The antibody Fv covered a patch of strands, loops and an adjoining helix on Phi 11 orf35 from Staphylococcus aureus, a surface mixing hydrophobic side chains with histidines, basic residues and exposed backbone. All structures were modeled, so every effect on binding is a prediction rather than a measurement.

Target: MPEIIGIVKVDFTDLEDNRHVYMKGHVYPRKGYDPTDERIKALASVENKRNEQMIYIVNDKLTKKNLSK

Starting Fv: VH: QVQLQESGPGLVKPSETLSLTCTVSGGSISSIFNYWGWIRQPPGKGLEWIGSINPFGITFYNPSLKSRVTISVDTSKNQFSLKMNSMTAADTAVYYCARIKAIYSSGTTAPSILYFDYWGQGTLVTVSS VL: QSALTQPPSVSGAPGQRVAISCTGSSANIVGSGPRHWYQQLPRTAPKLLIYGNDKRPSGVPDRFSGSQSGTSASLVITGLQPEDEADYFCQSHDGRTLVIVFGTGTKVTVL

This is the structural model for those sequences.
Amino acid sequence: MPEIIGIVKVDFTDLEDNRHVYMKGHVYPRKGYDPTDERIKALASVENKRNEQMIYIVNDKLTKKNLSK
Amino acid sequence: QVQLQESGPGLVKPSETLSLTCTVSGGSISSIFNYWGWIRQPPGKGLEWIGSINPFGITFYNPSLKSRVTISVDTSKNQFSLKMNSMTAADTAVYYCARIKAIYSSGTTAPSILYFDYWGQGTLVTVSS
Amino acid sequence: QSALTQPPSVSGAPGQRVAISCTGSSANIVGSGPRHWYQQLPRTAPKLLIYGNDKRPSGVPDRFSGSQSGTSASLVITGLQPEDEADYFCQSHDGRTLVIVFGTGTKVTVL
């Protein structure tokens, strides 16, 4: 099953991920966290409490090479 | 067979803005596993990373240069660009564009490896009064 | 001050072994990161020589090798050849901010 993976656009603290701080340029989500589709949509759009896009959605084209292990 | 080519003026007057463009061929600028960087080297001196950009336009800058540097990307033209304000004689250097390969490890969100695998030929920029 | 320090120069006779250090500070996260190495022949662009501490891209002779222990890293050239006379730079990055740092550079002279 393909996994939805985003790239962090701006630093944010994710209250739904136990206050984890996602830093710009890092991958979303971190290993071991499974966000809902609703959460992903909110972070990828301006339609959220911060009124800003926090992640860019990538297609399911991340290869095992680039995600080693 | 990725190739990078810098273009722009070789002479800039003091206090003016340097504007350079890097054209990428033989590969797409859109891959999230590639960042695109600008590096400079004053004559006879070492390499200084200026900044990087990913295909989404997320930028990273050398803290010592950040206040006067802007890097941008145009994925439709397969190009990325550098603007550096307030040029001085100390900014005279060969300017390189380069591809940066990003490798992610299990258990981290950050790239564990970032290295420059393809470089442009470089362009000399002289700041002359 | 660079976060990655290299000796300004090293030299050796043809056939000898030379080593180039690249030393980081334990106070700076860049200093603990994996090292990458570049060879710059006179009047040319740098070329990737080693990545990930010890990996050679295709076309790099096996007489070039790299290693890292803690904040110290080394590039070793065995069987030194006249064409190895060049500048060598190490490089790493800050894993949180993704800031990239080059080492101070080392000139290798073949006697």

Numbering is sequential along each chain. Binder residues are marked VH or VL, and unmarked residues are the target's. Initially, CDR-H1 lay against Val58 and Leu62, CDR-H2 against Lys24 and Tyr56, and CDR-H3 and CDR-L3 converged on His26.

Design 1, VH A110L/VL R96P, scored below the starting Fv. VH Ala110 in CDR-H3 had rested on His26, while VL Arg96 in CDR-L3 had touched Met23 and hydrogen-bonded to His26 through its backbone. The variant could not be placed reliably, so crowding near His26 was only a possible cause.

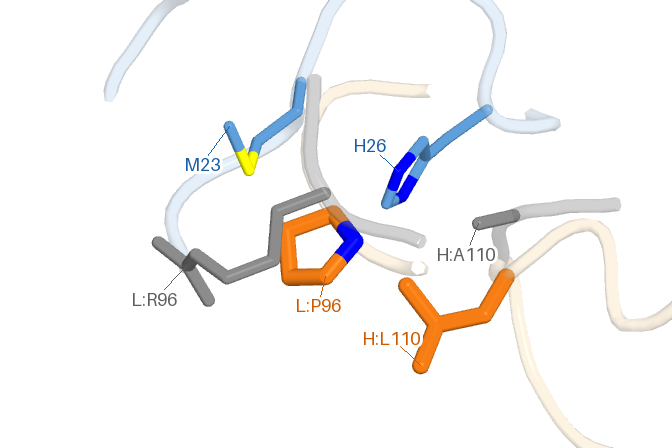
VH A110L/VL R96P beside Met23 and His26, with old side chains gray, new ones orange and target residues blue. In every panel, a dashed line is a polar contact in that particular model; the text counts only contacts that most of the models share.

Design 2, VH F33L/A110P, was less likely to bind than the start, by the model. It removed a CDR-H1 ring that had contacted Leu62 and Asn66 and put a rigid proline at the His26 contact. No dependable complex emerged to show which mattered.

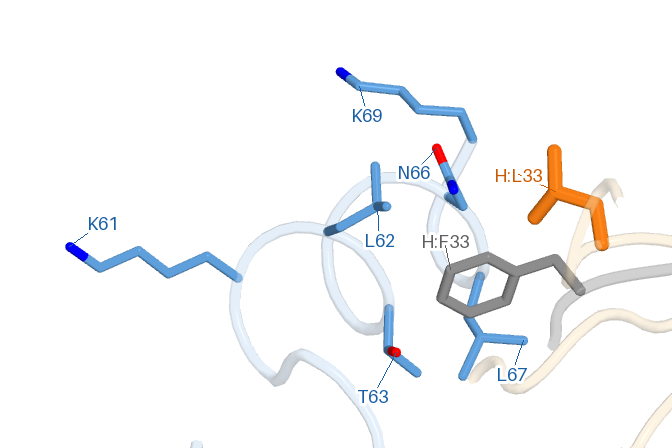
VH F33L near Leu62, Thr63 and Asn66.

Design 3, VH T109L/VL L98N, was predicted to bind more weakly than the start. VH Thr109 had hydrogen-bonded to His26, which a leucine side chain cannot do, and polar asparagine replaced a leucine that had lain against Gly25. The new contacts were uncertain.

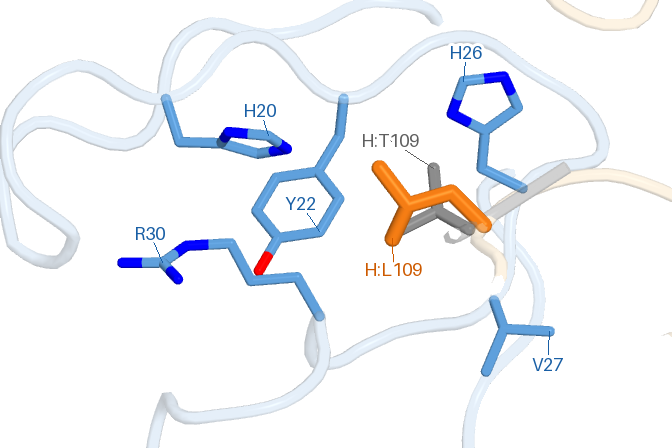
VH T109L among His20, His26, Val27 and Arg30.

Design 4, VH F56L/T109G, scored far above the start and became the working design. In CDR-H2, VH Leu56 kept the contact with Tyr56 and exchanged Val58 for Ile7. VH Gly109 gave up the threonine's contacts with His26 and Arg30 but retained its backbone bond to Val27. The Fv shifted, forming backbone hydrogen bonds from VH Gly107 to Lys31 and from VH Thr108 to His20. Glycine plausibly let CDR-H3 settle closer, although neither substitution was tested alone.

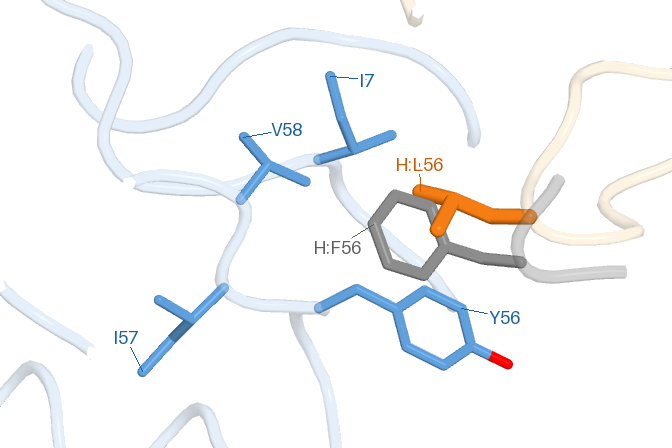
VH F56L beside Ile7, Tyr56 and Val58.

Design 5, VH L56I/Y104L, was predicted to bind much more weakly than the working design. VH Ile56 still reached Ile7 and Tyr56, but where VH Tyr104 in CDR-H3 had packed against Val27, leucine only grazed it. The Fv moved, separating VH Ile32 from Ile4 and breaking the bond to His20.

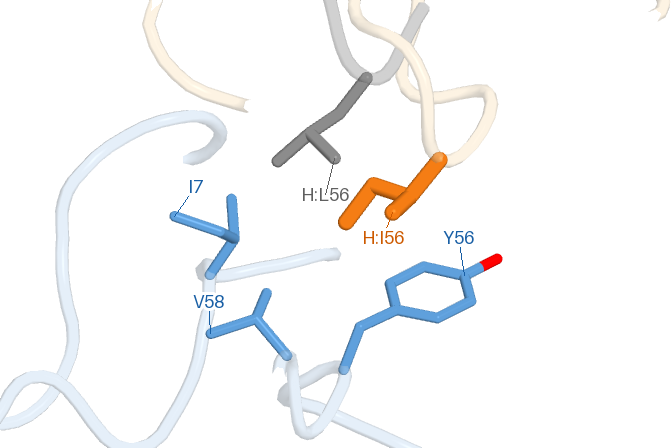
VH L56I with Ile7, Tyr56 and Val58.

Design 6, VH L56F/Y104L, scored far below the working design. The restored phenylalanine returned from Ile7 to Val58. VH Leu104 did pack against Val27 here, yet the Fv again shifted and lost contacts with Ile4 and the His20 bond.

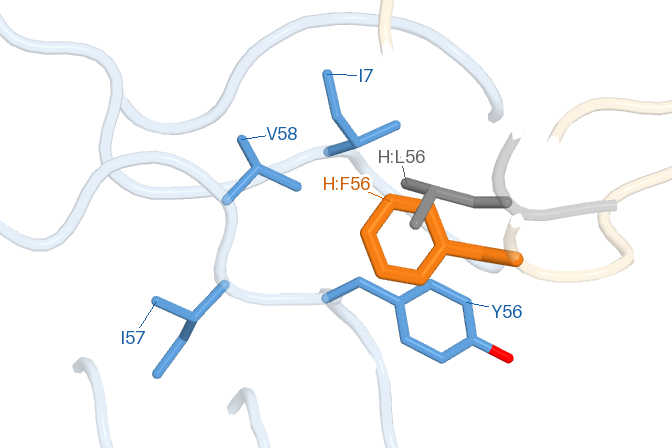
VH L56F near Ile7, Tyr56 and Val58.

Design 7, VH L56T/Y104L, was much less likely to bind, by the model. Threonine brought a hydroxyl to the position that had faced Ile7 and Tyr56, and no reliable placement was found. The substitution shared by designs 5 to 7 suggested that the VH Tyr104 ring helped seat the Fv, though VH position 56 changed each time too.

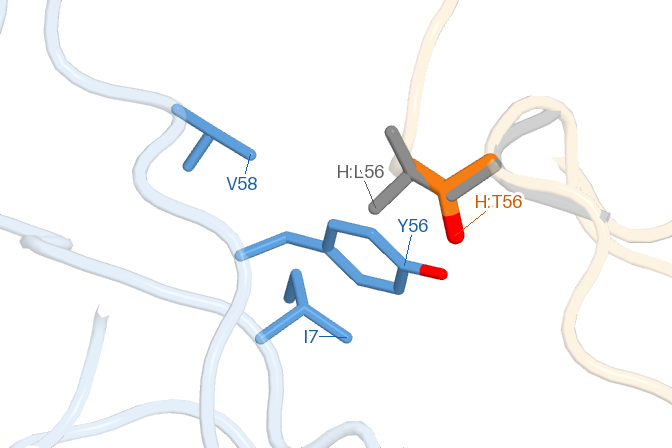
VH L56T, overlaid on the working design's pose, near Ile7, Tyr56 and Val58.

Design 8, VH G109E/VL G95H/VL T97L, scored below the working design. VH Glu109 added a hydrogen bond to His20 and contacts with His26 and Arg30. However, the Fv shifted, losing the Lys31 bond and the bond from VH Tyr35 to Gly25, which may have outweighed those gains. In CDR-L3, VL His95 kept the backbone bond to His26, and VL Leu97 only brushed Met23, as threonine had.

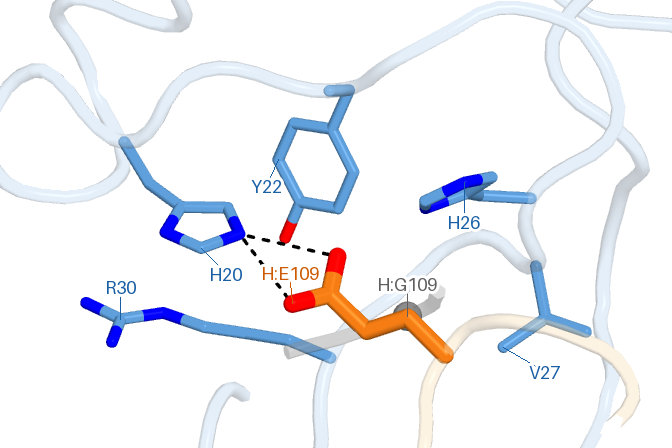
VH G109E among His20, His26, Val27 and Arg30.

Design 9, VH I32Y/L56P, was predicted to bind more weakly. VH Tyr32 in CDR-H1 kept Ile4 and Val58 and added Ile7, while VH Pro56 touched the same residues as leucine. The contacts did not explain the decline.

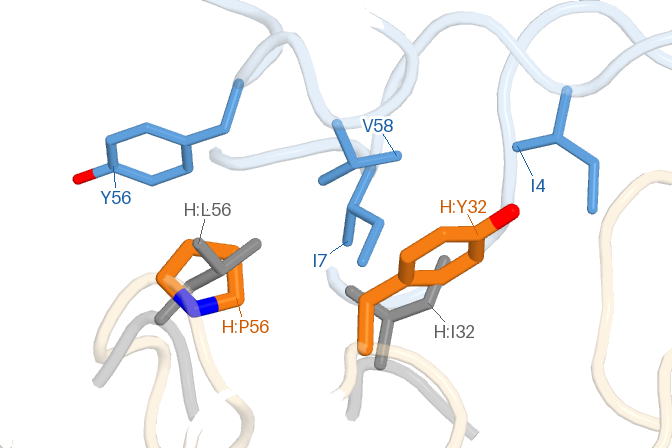
VH I32Y/L56P beside Ile4, Ile7, Tyr56 and Val58.

Design 10, VH G109Y/VL G95S, scored far below the working design. VL Ser95 preserved the backbone bond to His26. VH Tyr109 gained packing against His20 and Arg30, but the Fv moved and lost its bonds to Lys31 and Gly25. As with glutamate, added bulk seemed to displace the loop.

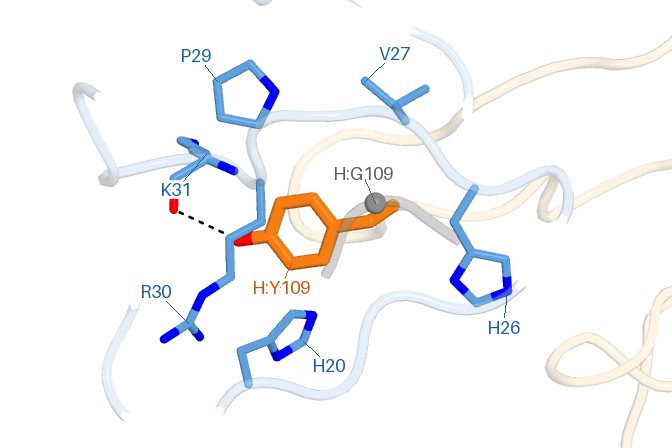
VH G109Y near His20, Val27, Arg30 and Lys31.

Design 11, VH F33H/G109L/A110Y, was, by the model, far less likely to bind. It put a more polar ring at the Ile4 contact and enlarged two small residues that had sat beside Val27 and His26. Crowding was plausible, but the complex was too uncertain to confirm it.

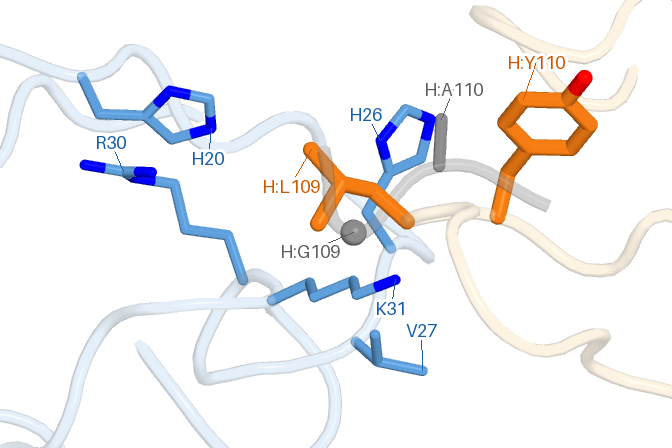
VH G109L/A110Y with His20, His26, Val27 and Arg30.

Design 12, VH I58L/VL G95P, was predicted to bind more tightly and became the working design. VH Leu58 in CDR-H2 held Lys24 and Tyr56 and also reached Lys9, perhaps because its branching better suited the lysines' hydrocarbon stems. VL Pro95 kept the backbone bond to His26 and may have stiffened CDR-L3, although VL Arg96 lost its own bond to that histidine. Either substitution could have supplied the gain.

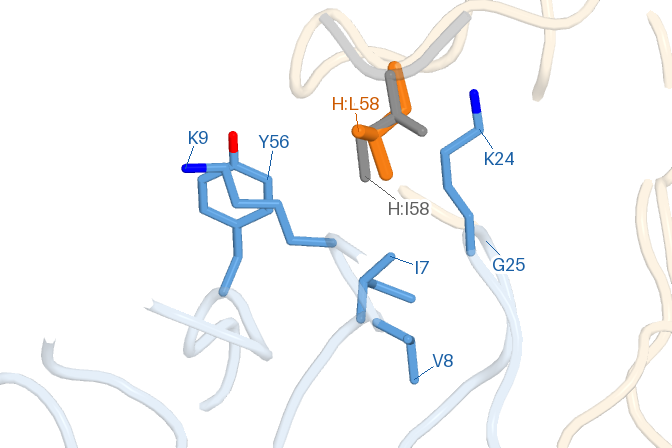
VH I58L among Lys9, Lys24 and Tyr56.

Design 13, VH L58I/G109T, scored far below the new working design. VH Ile58 lost Lys9. VH Thr109 and VL Arg96 regained their hydrogen bonds to His26, but the Fv shifted and those to Lys31 and His20 disappeared. This mirrored design 4, suggesting that the CDR-H3 backbone bonds were worth more than the threonine's contacts.

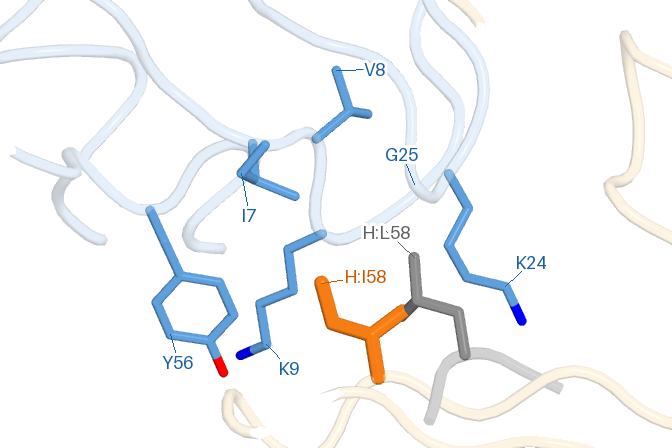
VH L58I beside Lys9, Lys24 and Tyr56.

Design 14, VH S30I/P55L/G107E, was more likely to bind, by the model, and was carried forward. At positions previously without steady contacts, VH Ile30 in CDR-H1 brushed Lys61 and Leu62, and VH Leu55 in CDR-H2 packed against Leu62. VH Glu107 replaced the backbone bond to Lys31 with a salt bridge and bonded to Arg30 through its backbone. VH Ile32 left Val58 for packing and a backbone bond with Leu62, and VH Phe33 reached Thr63, while some packing at Gly25 was lost. Both helix coverage and charge pairing may have contributed.

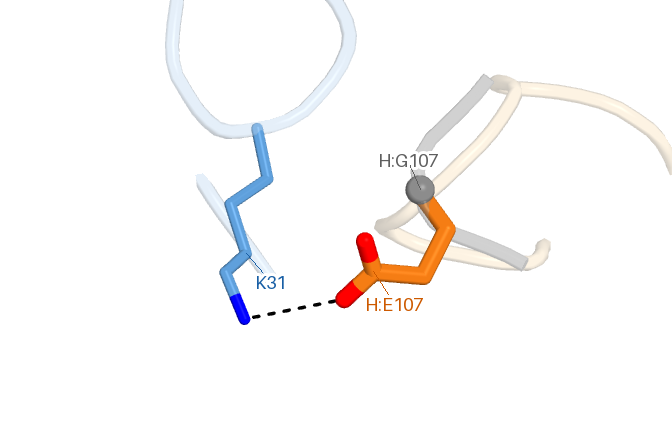
VH G107E beside Lys31.

Design 15, VH S31G/F33L/Y118F, was predicted to bind far more weakly than design 14. VH Gly31 lost the serine's light touch on Leu62, and VH Leu33 met Asn66 instead of Ile4 and Thr63. VH Ile32 lost Ile7 and its bond to Leu62, and VH Leu55 also left Leu62. VH position 118 made no steady contact either way, so a loosened CDR-H1 seemed the likelier cause.

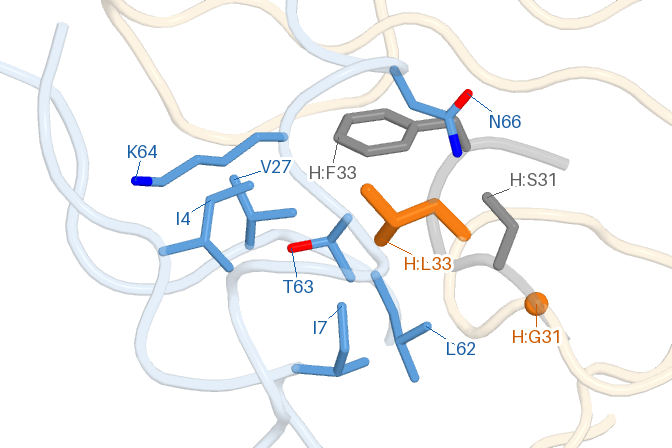
VH S31G/F33L near Ile4, Leu62, Thr63 and Asn66.

Design 14 was the best overall, scoring far above the start with a confidently modeled interface. It carried VH S30I/P55L/F56L/I58L/G107E/T109G and VL G95P.

Final Fv: VH: QVQLQESGPGLVKPSETLSLTCTVSGGSIISIFNYWGWIRQPPGKGLEWIGSINLLGLTFYNPSLKSRVTISVDTSKNQFSLKMNSMTAADTAVYYCARIKAIYSSETGAPSILYFDYWGQGTLVTVSS VL: QSALTQPPSVSGAPGQRVAISCTGSSANIVGSGPRHWYQQLPRTAPKLLIYGNDKRPSGVPDRFSGSQSGTSASLVITGLQPEDEADYFCQSHDPRTLVIVFGTGTKVTVL

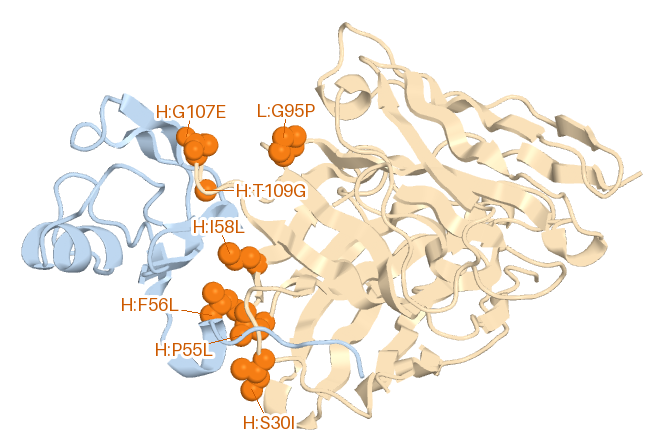
The final complex, with the target pale blue, the binder pale orange and side chains that differ from the start as orange spheres.

The predictions favored hydrophobic coverage of Ile4, Ile7, Tyr56 and Leu62, supplied by VH Ile32, VH Phe33 and leucines at VH positions 55, 56 and 58. In CDR-H3 they favored tyrosine at VH 104 against Val27, an acidic side chain at VH 107 facing Lys31, glycine at VH 109 and alanine at VH 110, with the backbone bonding to His20, Val27 and Arg30. VH Tyr35 and the VL Pro95 backbone added bonds to Gly25 and His26. Because substitutions always came in groups, these preferences remained inferences. The predictions disfavored designs that enlarged VH 109 or 110 or replaced VH Phe33 or VH Tyr104, even when the new side chain made contacts of its own.